Mutants of a minibinder against a STAS/SEC14 domain-containing protein

Target, a STAS/SEC14 domain-containing protein from Neisseriales (possibly a single domain): MISIREQDYGLDVALFNEFTLEDFKELEVALMKRIAEHGKPDIFLDLSELKDFTIDMAVEELRFVRAHDKELGRVAIVVEDVWIKLAAHIAGLMSHTKVQYFDTAEAAQAWLAGPVAA

Starting binder, 81 residues: SEFVKRSEDVVAAVEEILKNYPIEPTRRFAKKIVEIALYTAEELIEEIDEYPVKSKELKQIKKALKRLIPKMRKVIKILSQ

Folding the sequences together gives this model.
Amino acid sequence: MISIREQDYGLDVALFNEFTLEDFKELEVALMKRIAEHGKPDIFLDLSELKDFTIDMAVEELRFVRAHDKELGRVAIVVEDVWIKLAAHIAGLMSHTKVQYFDTAEAAQAWLAGPVAA
Amino acid sequence: SEFVKRSEDVVAAVEEILKNYPIEPTRRFAKKIVEIALYTAEELIEEIDEYPVKSKELKQIKKALKRLIPKMRKVIKILSQ
Repeated sequence: MISIREQDYGLDVALFNEFTLEDFKELEVALMKRIAEHGKPDIFLDLSELKDFTIDMAVEELRFVRAHDKELGRVAIVVEDVWIKLAAHIAGLMSHTKVQYFDTAEAAQAWLAGPVAA
Repeated sequence: SEFVKRSEDVVAAVEEILKNYPIEPTRRFAKKIVEIALYTAEELIEEIDEYPVKSKELKQIKKALKRLIPKMRKVIKILSQ
């Protein structure tokens, strides 16, 4: 289950329970719209309520990240589960996207509100 | 280079997964994590082969990924039982 909210920097994304291919396709639509309208979105990704995911979603996410590597900004992630963090870490490493992990949503969102480091 | 560093970090992440898979998650969840790691390793080998600059570091990373792939396949097989 996914929740997507627009922000000045890009998108706030929260994932709950199971992240499915249908959920990812909603995210993909929102990302592509933001890219077209505003350019390189930064993304806040809250994984703290995520319990599971589907393999078909994970494969399509990796394909998307590689295909649109230079069209995404920074990704700020809140995550507690070590296995979900490892999966997210691997996905981030397959792109030029700058990924950083935070303990709280407030810290993550503050990082995205600041200037991009040179 | 940044690509070399990210590729080294993928190897390190795969090694951590293979070290820790027996400890915590349900067999189903651990299997999903190893399956994604396997897919990623295979994709990274292709990316290294296509990368315009060849280096000693990239050759070593590719060699490490090729060694890790059969280990990941074995773990997936164990977790499928």

The target site was largely hydrophobic, taking in Phe53, Trp83, Leu86, Ile90, Leu93 and Met94, with charges supplied by Asp52, Arg63 and Arg66. The binder met it mainly with helices 1 and 2. All structures here were modelled, and every effect on binding is a prediction drawn from them rather than a measurement. Each mutant was built on and compared with the template, meaning the best design up to that point.

The interaction made by the A37W mutant was predicted to be weaker than the template's. Ala37, on binder helix 2, had only grazed target Ile90, whereas tryptophan lay against both Ile90 and Leu93. Contacts shifted elsewhere too: binder Asn20 and Glu24 left target Trp83, and binder Pro22 reached it. The large ring may have fitted only at the cost of reseating its neighbours.

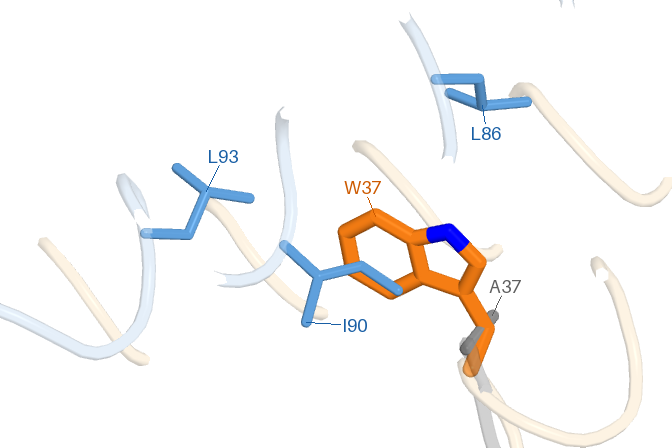
A37W, with the old side chain in gray, the new one in orange, and target Leu86, Ile90 and Leu93 in blue. Each close-up shows one of several predicted models, with close polar atoms joined by dashes; the text counts only contacts that most of the models share.

Here is what V10E did to the binder: it lowered the predicted affinity. Val10, on helix 1, had rested against target Leu93. The mutant could not be placed reliably, so its contacts were unknown, but putting a carboxylate against a hydrophobic patch was a plausible cost.

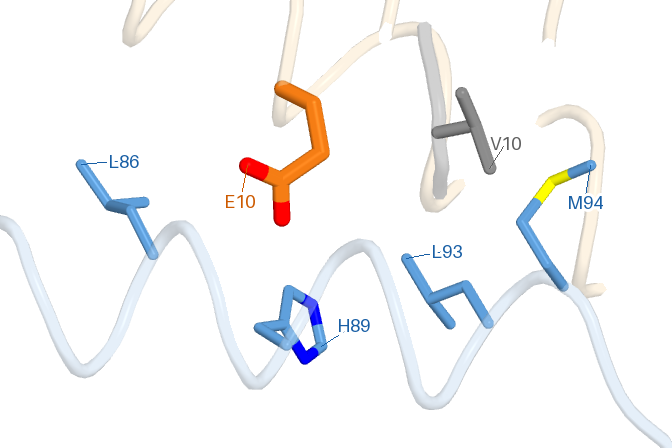
V10E, with the mutant laid onto the template's pose, beside target Leu86, His89, Leu93 and Met94.

Grafting E35L onto the template left its modelled grip about the same. Glu35 on helix 2 had just brushed target Ile55, and leucine made a fuller contact there. That added hydrophobic contact seemed to be worth little, and the template kept Glu35.

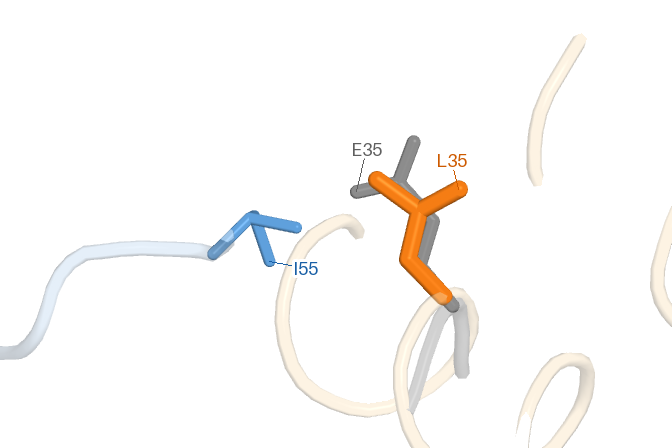
E35L beside target Ile55.

The short version for T40A: no real change in predicted binding. Thr40 on helix 2 had touched target Ile90 and Met94, while the smaller alanine reached only Met94. Threonine's contact with Ile90 therefore looked dispensable, but with nothing gained, the mutation was not kept.

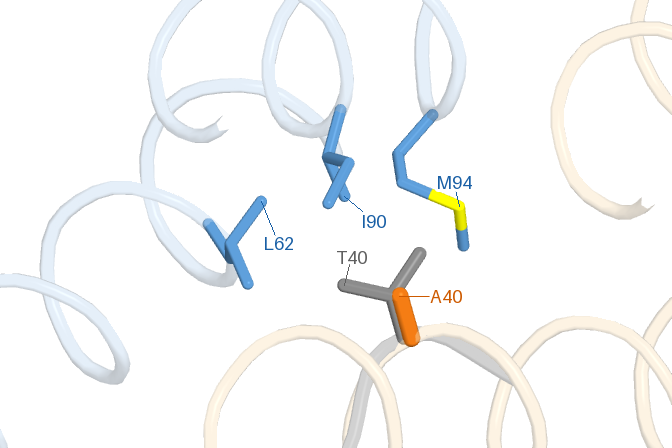
T40A with target Leu62, Ile90 and Met94.

The I33M mutant's computed interaction gained strength over the template's. Ile33 on helix 2 had sat against target Phe53 and Trp83. Methionine kept both and extended to Leu86 and Ala87, while binder Glu16 also picked up target Leu86. A longer, unbranched side chain probably followed this hydrophobic surface better than the β-branched isoleucine could. This mutant became the template.

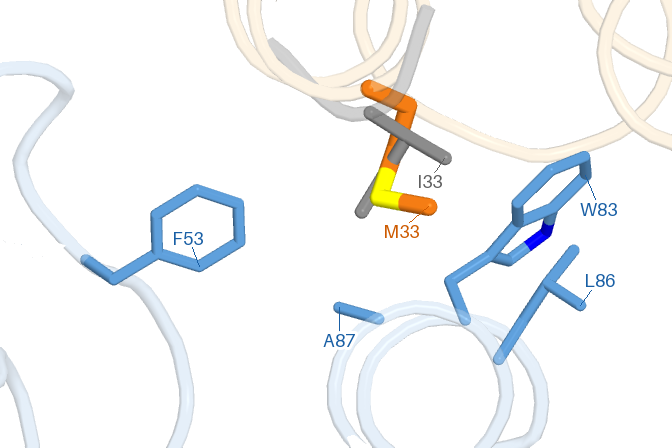
I33M among target Phe53, Trp83, Leu86 and Ala87.

What K32Y did was cut the predicted affinity sharply. Lys32 on helix 2 had formed a salt bridge with target Asp52, donated a hydrogen bond to the Phe53 backbone, and lain along Phe53 and Ile55. No trustworthy pose emerged for the mutant. Tyrosine has neither the charge nor the flexibility of lysine, so it presumably could not fill those roles.

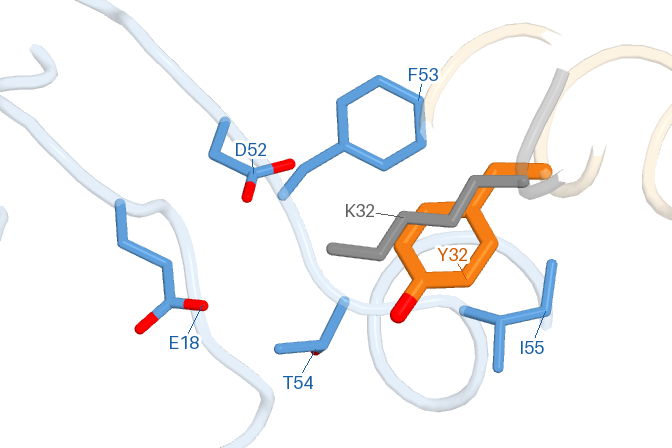
K32Y near target Glu18, Asp52, Phe53 and Ile55.

Putting Y39E into the template greatly loosened its modelled hold on the target. Tyr39 on helix 2 had covered target Val59 and Leu62 and hydrogen-bonded to Arg63. Glutamate retained Val59 and formed a salt bridge with Arg63, but lost Leu62. The new ion pair was apparently a poor exchange for the aromatic ring's packing.

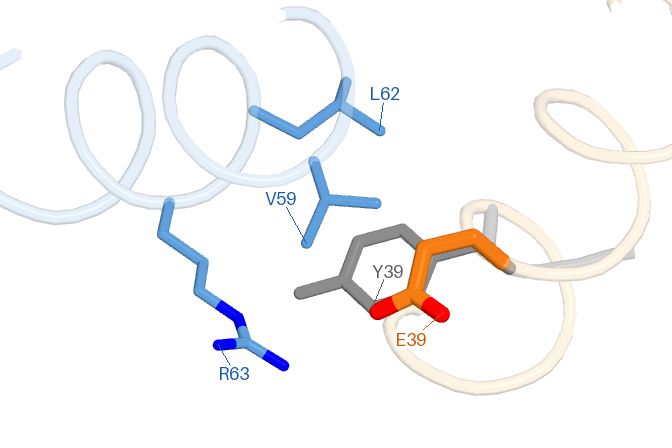
Y39E facing target Val59, Leu62 and Arg63.

In short, R28A/F29S was predicted to bind less well. On helix 2, Arg28 had paired with target Asp52, and Phe29 had nestled among target Asp52, Phe53, Trp83 and Ile84. Neither small replacement held a lasting contact. Binder Glu16 also lost its packing with target Leu86, as did binder Lys32 with target Phe53. Because the mutations came together, the cost could not be divided between them.

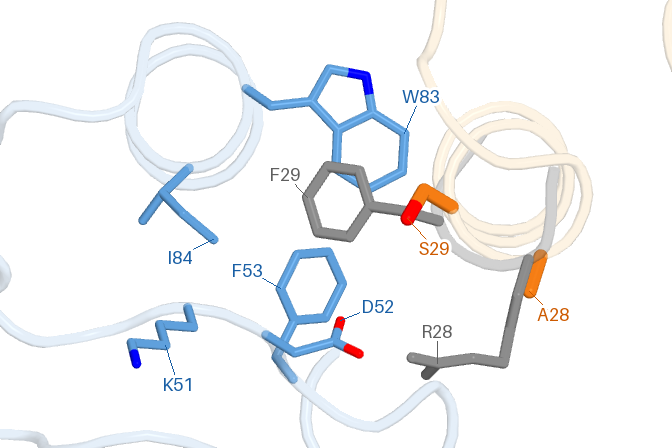
R28A/F29S with target Asp52, Phe53, Trp83 and Ile84.

The interaction made by the I36F mutant was predicted to be stronger than the template's. Ile36 on helix 2 had contacted target Ile55 and Ala58. Phenylalanine gave up Ile55 and spanned from Ala58 to Ala87 and Ile90, where the two small alanines plausibly left room for a ring. Binder Leu44 gained contact with target Met94, although binder Lys32 and Met33 came away from target Ile55 and Leu86, respectively. I36F joined I33M in the template.

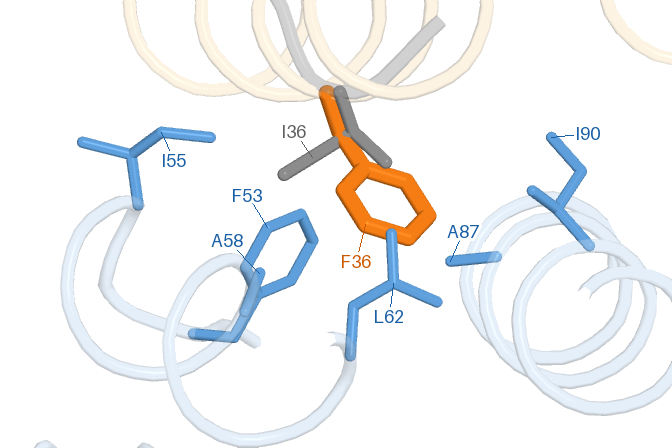
I36F among target Ile55, Ala58, Ala87 and Ile90.

The effect of A13F on the binder was a large drop in computed affinity. Ala13 on helix 1 had sat against target Ile90. Phenylalanine met Leu86 and His89 instead, and the binder adopted a different pose. This suggested that the helix lay too close to the target here to accept a ring.

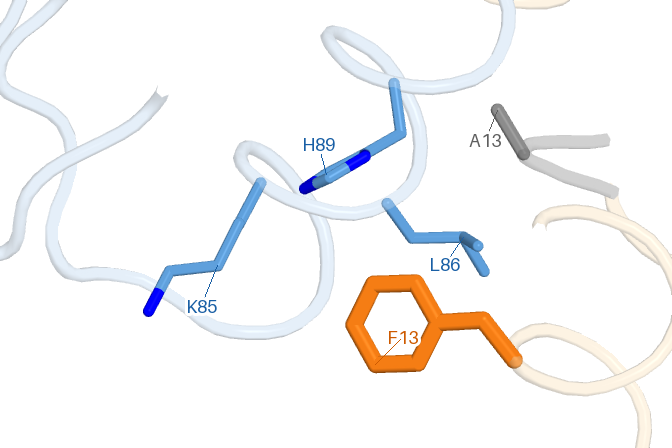
A13F, with the template laid onto the new pose, near target Lys85, Leu86 and His89.

Grafting Y39E onto the template, which now carried Phe36, loosened its predicted grip. Glutamate touched only target Val59, losing the tyrosine's contact with Leu62 and its hydrogen bond to Arg63. Salt bridges appeared from binder Glu43 to target Arg63 and from binder Glu46 to target Arg66, yet once more added ion pairs did not seem to make up for the ring.

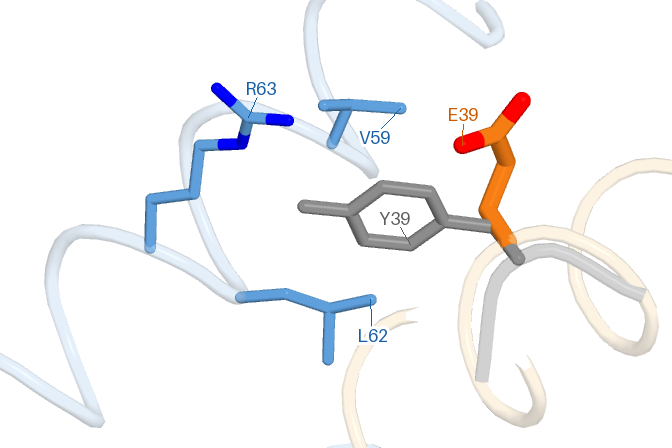
Y39E with target Val59, Leu62 and Arg63.

The short version for E43D: much worse predicted binding. Glu43 on helix 2 had formed a salt bridge with target Arg66. Aspartate kept that bridge and also touched target Met94, so the contacts did not explain the loss. One possibility was that a side chain shorter by one methylene reached the arginine only with poorer geometry.

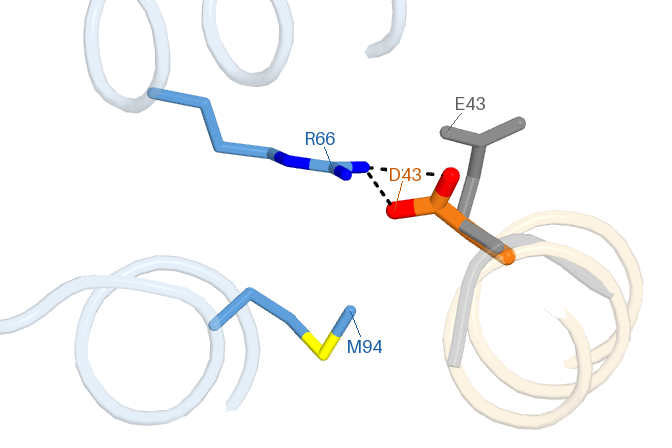
E43D beside target Arg66 and Met94.

The V10L/Y39E mutant's modelled interaction was far weaker than the template's. Binder Leu10 lay against target Leu93, as valine had. Binder Glu39 kept target Val59 and paired with Arg63, but lacked the tyrosine's contact with Leu62. Among other shifts, binder Arg28 lost its salt bridge to target Asp52. The earlier results made Y39E the likelier cause, though V10L was never examined alone.

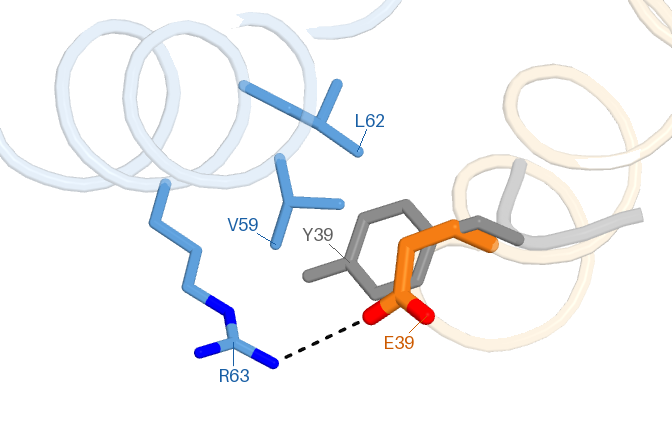
The Y39E mutation of V10L/Y39E, with target Val59, Leu62 and Arg63.

Here is what R6Y did: it lowered the expected affinity a great deal. Arg6 on helix 1 had leaned on target Leu93 and hydrogen-bonded to His96 and to the backbone of Leu93 and Ser95. Tyrosine made none of those bonds and lay against target Arg66 and Met94 instead. Binder Val10, Phe36 and Tyr39 each lost packing, while binder Arg28 and Lys32 found salt bridges to target Glu18. Arginine is well suited to the exposed carbonyls at the end of a helix, and it may have anchored the binder there.

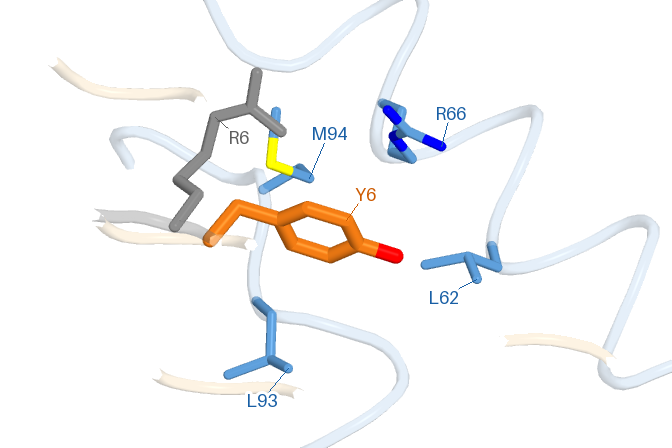
R6Y, with the template laid onto the new pose, near target Leu62, Arg66, Leu93 and Met94.

Adding V14L/I17V to the template improved its predicted grip. On helix 1, Val14 had made no consistent contact, whereas the longer leucine reached target Ile90. Binder Val17 stayed against target Leu86, as isoleucine had. Elsewhere, binder Ile23 gained target Trp83, binder Met33 traded Trp83 for Leu86, and binder Phe36 traded target Ala87 for Ala91. Fuller burial of Ile90 was a reasonable explanation, but neither mutation was tried alone. Both were carried into the template.

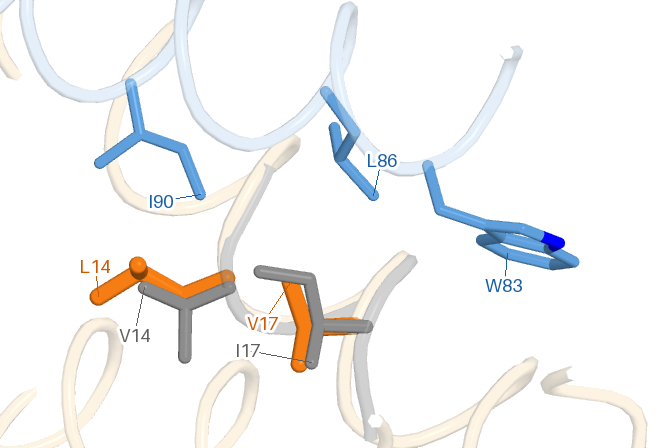
V14L/I17V with target Trp83, Leu86 and Ile90.

In brief, L14A/E47R was expected to bind far less well. Alanine at binder position 14 no longer reached target Ile90. Glu47 on helix 2 had formed a salt bridge with target Arg66, and its replacement, though touching Arg66 and Met94, brought two positive charges together. Binder Val10 and Ile23 also lost target Met94 and Trp83, respectively. Lost packing and charge repulsion could both have contributed, in unknown shares.

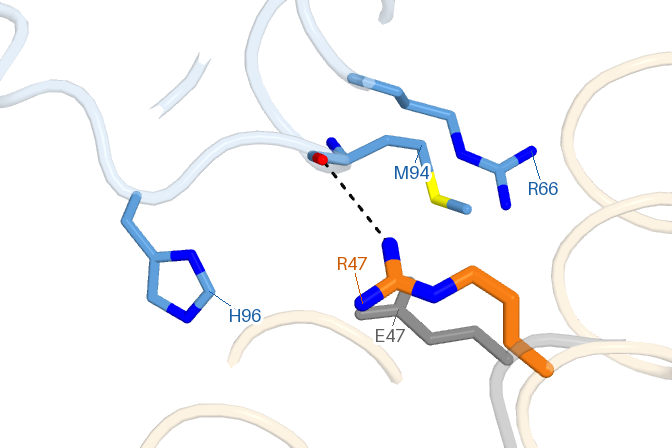
The E47R mutation of L14A/E47R, with target Arg66, Met94 and His96.

The best design carried V14L/I17V/I33M/I36F and was predicted to bind far better than the starting binder.

Its sequence: SEFVKRSEDVVAALEEVLKNYPIEPTRRFAKKMVEFALYTAEELIEEIDEYPVKSKELKQIKKALKRLIPKMRKVIKILSQ

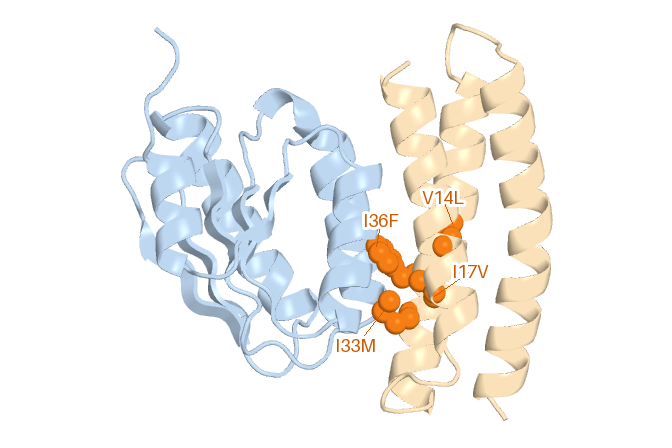
The final complex, with the target in pale blue, the binder in pale orange, and side chains that differ from the start as orange spheres.

Overall, the predictions favored a binder that fitted hydrophobic side chains closely to the target surface around Phe53, Ala58, Leu86, Ala87 and Ile90. That meant a flexible methionine at binder position 33, an aromatic ring at 36, and leucine at 14 together with valine at 17. They also favored keeping position 10 hydrophobic, tyrosine at 39, and small residues at 13 and 37. Positions 35 and 40 each tolerated the one substitution tried.

Around that core, the predictions favored binder Arg6 for the target backbone near Leu93, Lys32 for target Asp52 and Phe53, and the full length of Glu43 for target Arg66. Binder Arg28, Phe29 and Glu47 also looked worth keeping, though the evidence came only from double mutants. The changes to avoid were bulky rings at the close-set alanines, glutamate in place of the packing residues at 10 and 39, and probably a positive charge beside target Arg66.